# Minibinder variants against an HTH cro/C1-type domain-containing protein

Target, an HTH cro/C1-type domain-containing protein (possibly a single domain of it): MNKDNSGLSDLRLGARLRILRERAGLSQRALAKRANVTNATISLVEADKMNPSVGALRRILDGIPVSLSEFFAFEPEPEQTIFYQADELPDLGKGKLSLRRVGHSQFGRAMTILHERYEPGADTGRVMYQHEGEEGGVVVSGRIEITVGEERRILGAGDAYYFDSRRPHRFRQIGAETCVIVSACTPPTF

Starting minibinder: MTPEEILERILAYLERHGTPEDARAAARFRREARDGRVDLSAEPPPDLAPFYEALREIRDEMRRR

All structures and binding effects described here were computed, and none was measured experimentally.

## 1. His17Asn, Glu53Lys and Glu61Arg

These binder changes decreased predicted affinity. In the parent sequence, His17 hydrogen-bonded through its backbone to target Asn51, Glu53 formed a salt bridge with target Arg58, and Glu61 hydrogen-bonded to target Ser69. The variant could not be placed reliably. Lysine may have repelled target Arg58, although no change was tested alone.

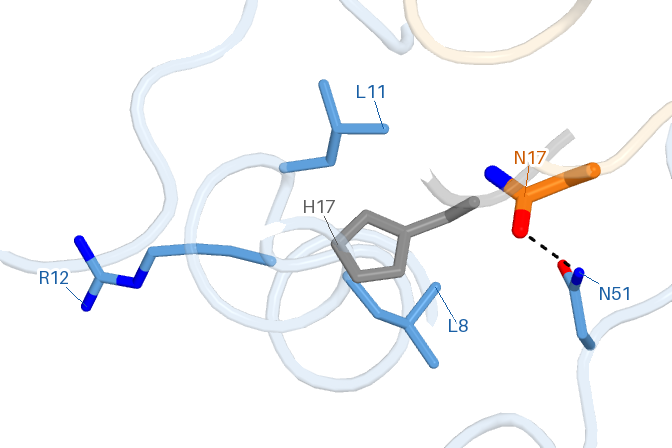
His17Asn near target Leu8, Leu11 and Asn51, with the old side chain gray, the new one orange and target residues blue. Here and below, any dashes link polar atoms that lie close in one sampled model; the discussion ignores those that don't recur across predictions.

## 2. Tyr13Arg

Tyr13Arg was a poorer predicted binder, and its position on the target was uncertain. Tyr13, in the binder's first helix, had rested against target Leu13 and Phe72 and hydrogen-bonded to the backbone of target Pro52. A flexible, charged side chain probably suited this nonpolar site less well than an aromatic ring.

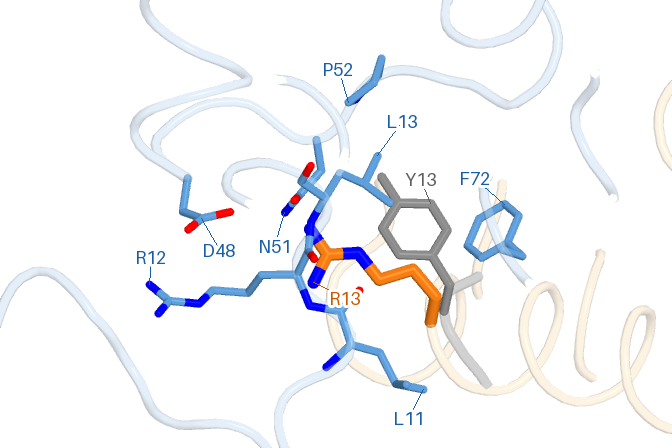
Tyr13Arg overlaid on the parent pose, with target Leu13, Pro52 and Phe72.

## 3. Ile6Gln and Leu14Val

This pair underperformed in silico and gave no dependable binding mode. Ile6 had lain against target Ser69 and Ala73, and Leu14 against target Val54. Polar glutamine may have weakened the nonpolar contact, while β-branched valine is less favorable in a helix than leucine. Their effects were not separated.

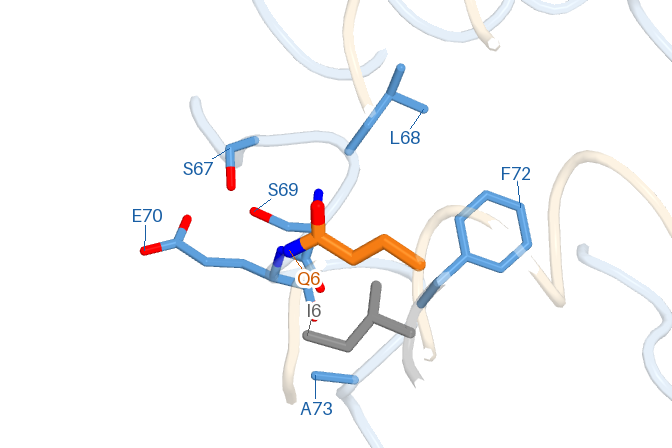
Ile6Gln overlaid on the parent pose, with target Ser69 and Ala73.

## 4. Glu57Asp

Glu57Asp left predicted affinity essentially unchanged. Glu57, in the binder's third helix, had only grazed target Arg58, Ser67 and Leu68. The shorter aspartate formed a salt bridge with target Arg58, but this brought no evident benefit, and the parent sequence was retained.

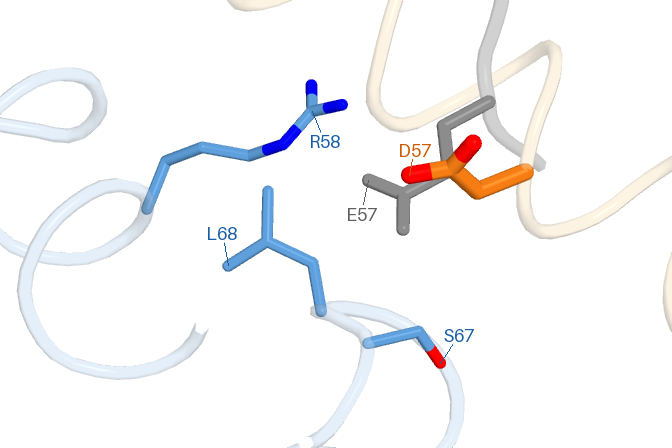
Glu57Asp with target Arg58, Ser67 and Leu68.

## 5. Arg16Val and Pro50Ile

Together, these changes produced a predicted gain and defined the new parent sequence. Pro50 had scarcely reached target Val54 and Gly55, whereas Ile50 packed against target Val54 and Arg58. Val16 made no persistent contact, giving up the arginine's marginal one with target Leu11. Binder Ile10 also met target Leu68, while Tyr13 lost its hydrogen bond. Added nonpolar packing was a plausible explanation, though neither change was isolated.

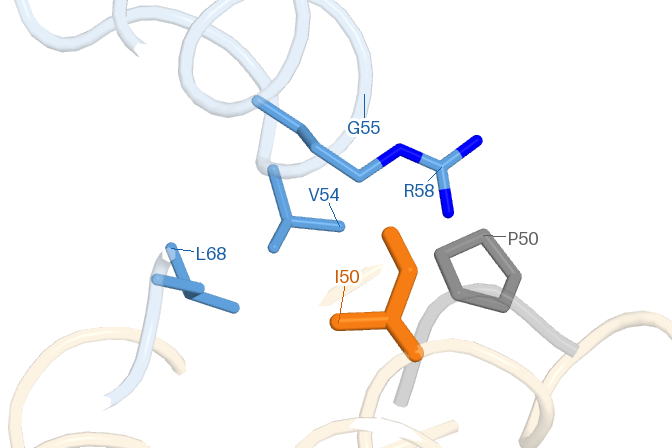
Pro50Ile with target Val54, Gly55, Arg58 and Leu68, the parent overlaid on the new pose.

## 6. Leu14Ala

Leu14Ala greatly increased predicted affinity and was carried forward. Alanine kept only a faint contact with target Val54, against which leucine had packed. However, neighboring binder Tyr13 now reached target Val54 and Leu57 and recovered its hydrogen bond to the backbone of target Pro52. The smaller residue apparently left room for the tyrosine to seat more fully.

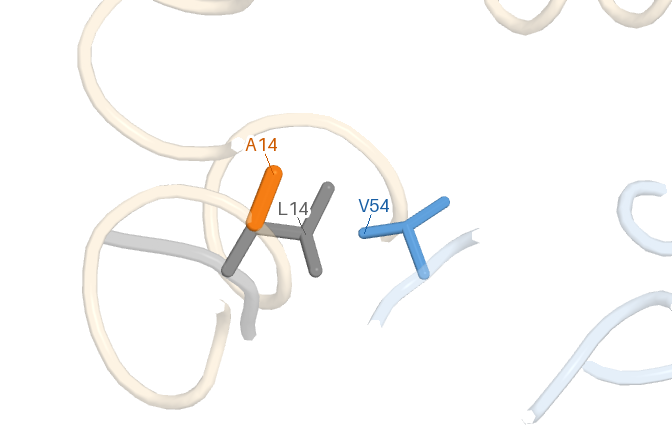
Leu14Ala beside target Val54.

## 7. His17Tyr, Ile58Phe and Met62Arg

This variant performed like the parent sequence in silico and was not kept. Tyr17 preserved the histidine's packing on target Leu8 and Asn51 but lost the hydrogen bond to the latter. Phe58 touched target Ser69 more lightly than isoleucine had, and binder position 62 remained without a stable contact. Val16 newly met target Leu8, so small gains and losses may have canceled.

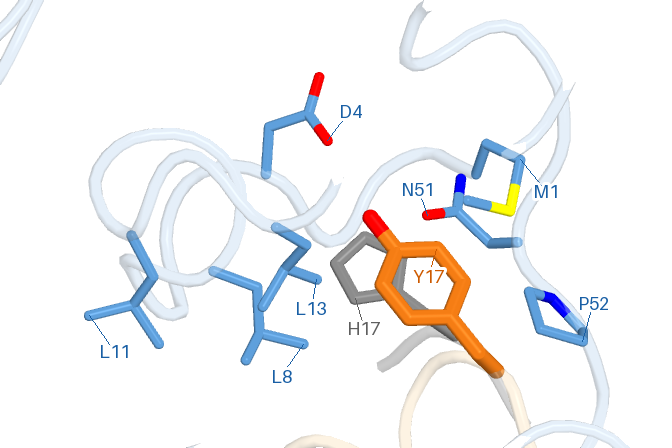
His17Tyr with target Leu8, Leu11 and Asn51.

## 8. His17Tyr, Val38Ile and Ile58Phe

Predicted affinity held steady with these changes, and the parent sequence stayed. The pose shifted, but Tyr17 again traded a hydrogen bond for packing alone at target Leu8 and Asn51, and Val16 again reached target Leu8. Phe58 maintained contact with target Ser69. Binder loop position 38 made no lasting contact with either side chain.

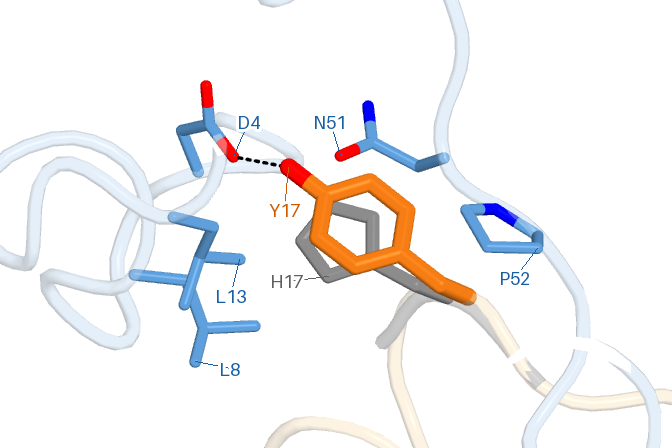
His17Tyr with target Leu8 and Asn51, the parent overlaid on the new pose.

## 9. Arg9Ile, Ile10Tyr and Ala14Val

These changes caused a large predicted loss, with no reliable pose. Arg9 had formed a salt bridge with target Glu75 and a hydrogen bond to the backbone of target Phe72, neither possible for an isoleucine side chain. Ile10 had fitted against target Leu68 and Phe72, where tyrosine may have been too bulky. Val14 may also have crowded binder Tyr13. Any of these could have contributed.

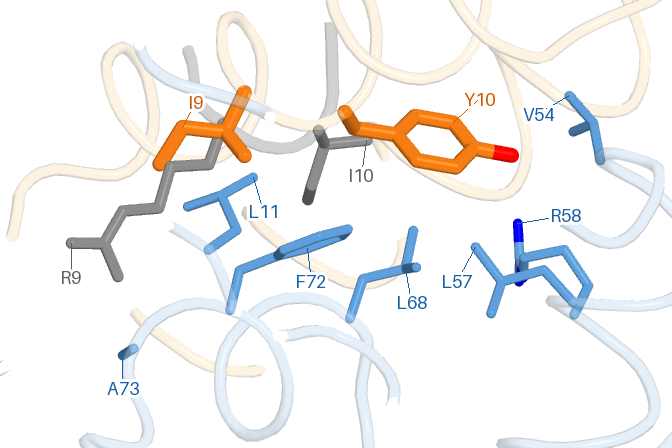
Arg9Ile and Ile10Tyr with target Leu11, Leu68 and Phe72.

## 10. Ala12Arg and Ile58Phe

The variant carrying this pair was a poorer predicted binder. Ala12 had made no consistent contact, and arginine only brushed target Leu8 and Leu11. Phe58 still lay on target Ser69, but binder Ile50 lost its packing against target Arg58 and Leu68. That loss may have mattered, although the contacts did not reveal which change caused it.

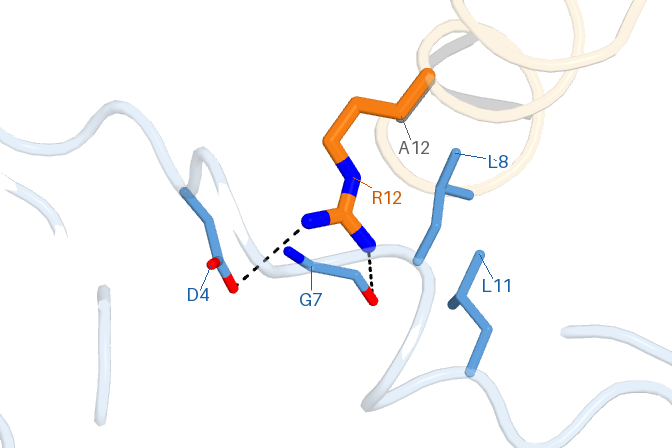
Ala12Arg with target Gly7, Leu8 and Leu11, the parent overlaid on the new pose.

## 11. Ile50Met and Ile58Val

These changes were neutral in silico and were not adopted. In a shifted pose, Met50 kept the contacts with target Val54 and Leu68 but not Arg58, and the shorter Val58 hardly reached target Ser69. Binder His17 and Asp22 lost hydrogen bonds, while Ala14 and Val16 gained packing. Position 50 thus seemed to tolerate another sizable nonpolar residue.

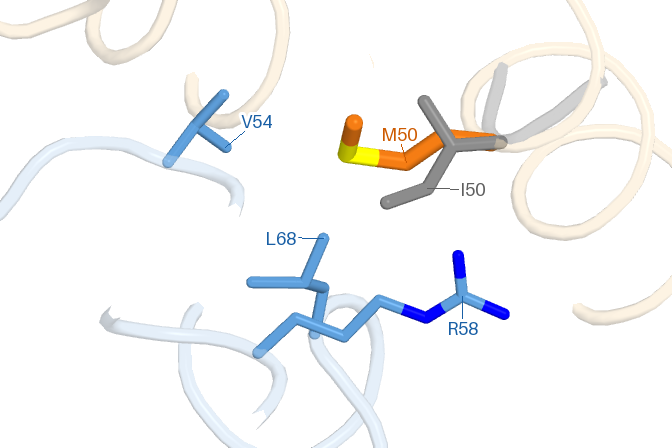
Ile50Met with target Val54, Arg58 and Leu68, the parent overlaid on the new pose.

## 12. Tyr13Phe, Asp22Tyr and Glu53Tyr

Predicted affinity fell sharply for this variant, which could not be positioned with confidence. The changes removed the groups that had linked Tyr13 to the backbone of target Pro52, Asp22 to the backbone of target Val54, and Glu53 to target Arg58. Aromatic bulk apparently could not replace this set of polar interactions.

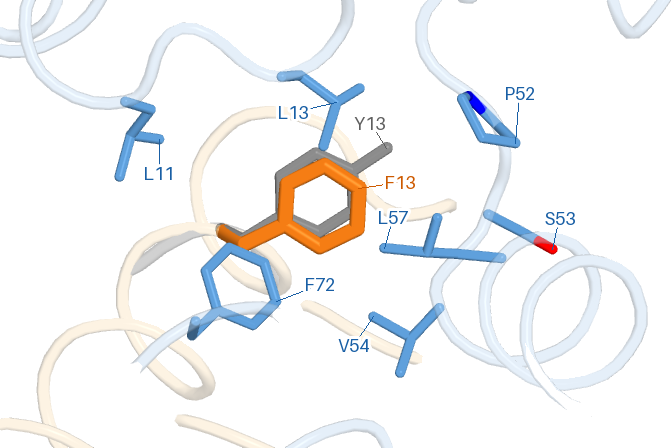
Tyr13Phe overlaid on the parent pose, with target Leu13, Pro52, Val54 and Phe72.

## 13. Ile6Val and Glu57Gln

The pair made no appreciable difference to predicted affinity, so the parent sequence was kept. Val6 covered target Ser69 and Ala73 as isoleucine had. Gln57 preserved the glutamate's hydrogen bond to target Ser69 and added packing on target Ser67, suggesting that a negative charge was dispensable there.

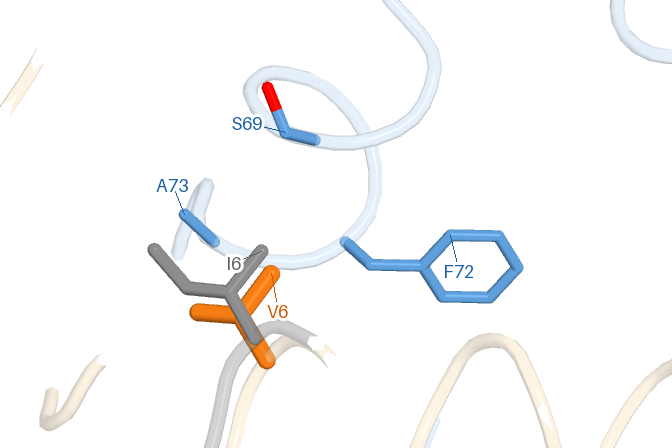
Ile6Val with target Ser69, Phe72 and Ala73.

## 14. Tyr13Phe, Asp22Tyr and Glu53Ser

This combination underperformed by a wide margin in silico. Phe13 retained the tyrosine's nonpolar contacts but lacked the hydroxyl that bonded to target Pro52. Tyr22 spread over target Ser53, Val54 and Gly55 without the aspartate's hydrogen bond, and Ser53 of the binder replaced the salt bridge to target Arg58 with a hydrogen bond. Since packing survived, the lost polar interactions were the likelier cause, though their individual shares were unknown.

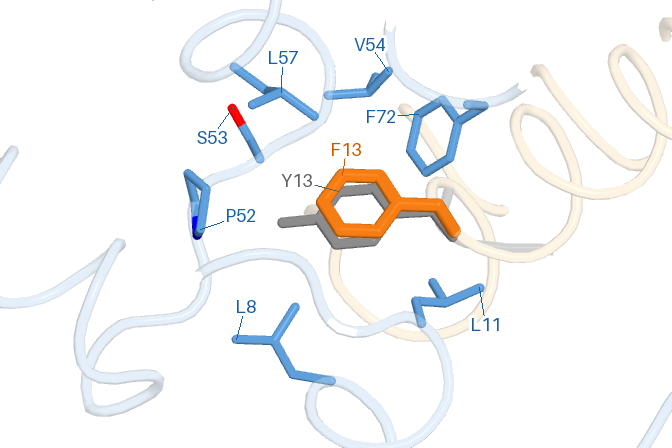
Tyr13Phe with target Pro52, Val54, Leu57 and Phe72, the parent overlaid on the new pose.

## 15. Glu8Asp, Ala12Arg and His17Tyr

This variant outperformed the parent sequence in silico and replaced it. The pose shifted, and Arg12, unlike alanine, hydrogen-bonded to the backbone of target Gly7, formed a salt bridge with target Asp10 and lay against target Leu11. Binder Arg9 also paired with target Asp10. Tyr17 packed on target Leu11 and Asn51, losing the histidine's hydrogen bond, while binder position 8 still made no stable contact. Neither Arg12 nor Tyr17 had helped in earlier combinations, so the gain probably depended on the changes acting together.

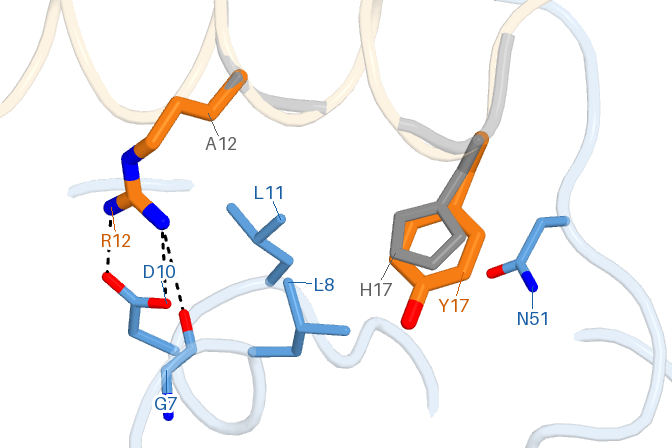
His17Tyr and Ala12Arg with target Gly7, Asp10, Leu11 and Asn51, the parent overlaid on the new pose.

## 16. Arg12Ala and Tyr17Asn

A large predicted loss followed these changes. The pose moved, Ala12 kept none of the arginine's contacts, and Asn17 touched target Asn51 but no longer target Leu11. Binder Arg9 also lost its salt bridge with target Asp10. This supported a joint role for Arg12 and Tyr17 in holding the target's N-terminal segment.

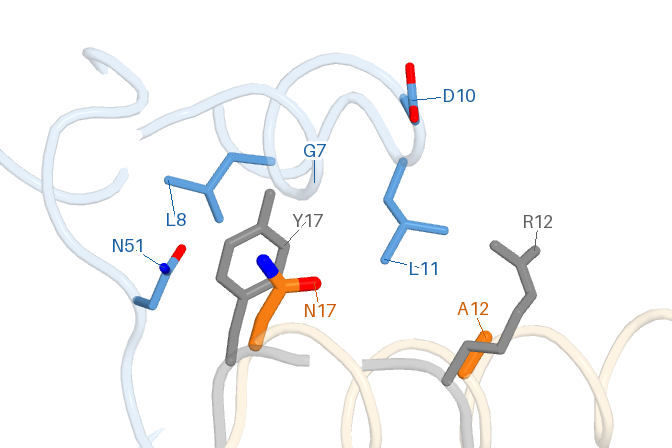
Tyr17Asn and Arg12Ala with target Gly7, Asp10, Leu11 and Asn51.

## 17. Ala54Val, Ile58Phe and Met62Arg

This variant was an equivalent predicted binder and was not retained. Val54 of the binder, like alanine, only skimmed target Ser69, Phe58 packed on that serine as isoleucine had, and Arg62 found no steady partner. Minor rearrangements at binder Ile50, Glu57 and Glu61 had no evident net effect.

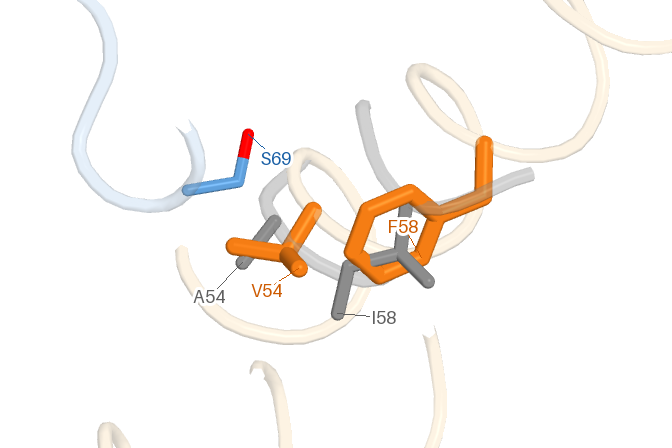
Ile58Phe and Ala54Val beside target Ser69.

## Final design and target preferences

The best design was variant 15, a far better predicted binder than the start, with a confidently modelled interface. It carried Glu8Asp, Ala12Arg, Leu14Ala, Arg16Val, His17Tyr and Pro50Ile.

Final sequence: MTPEEILDRILRYAEVYGTPEDARAAARFRREARDGRVDLSAEPPPDLAIFYEALREIRDEMRRR

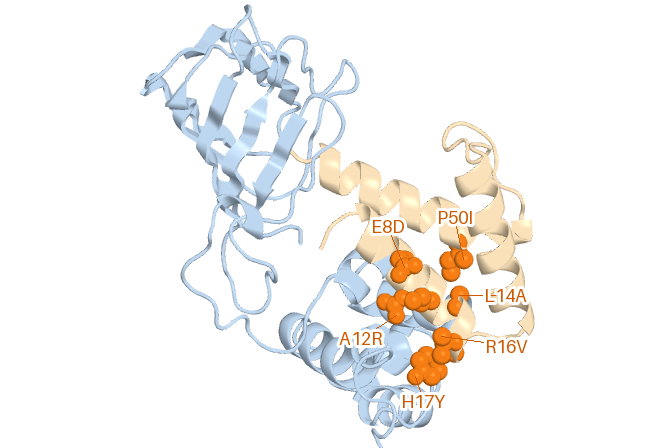
The final complex, with the target pale blue, the binder pale orange and side chains differing from the start as orange spheres.

The predictions favored a nonpolar center, with binder Tyr13 against target Leu13, Val54, Leu57 and Phe72, its hydroxyl available to the backbone of target Pro52, and a small alanine beside it at position 14. Aliphatic residues at binder positions 6, 10 and 50 covered the adjoining surface, including target Leu68 and Ala73.

Around this center, the preferred design used complementary polar groups: binder Arg9 and Arg12 at target Asp10, Arg9 also at target Glu75, Asp22 at the backbone of target Val54, and Glu53 at target Arg58. Binder Val16 and Tyr17 covered target Leu11, with Arg12 and Tyr17 favored only in combination.

The predictions argued against arginine at binder position 13, extra bulk at 14, and combined changes that stripped polar interactions from positions 13, 22 and 53. The substitutions tried at binder positions 38, 54, 57, 58 and 62 offered no predicted advantage.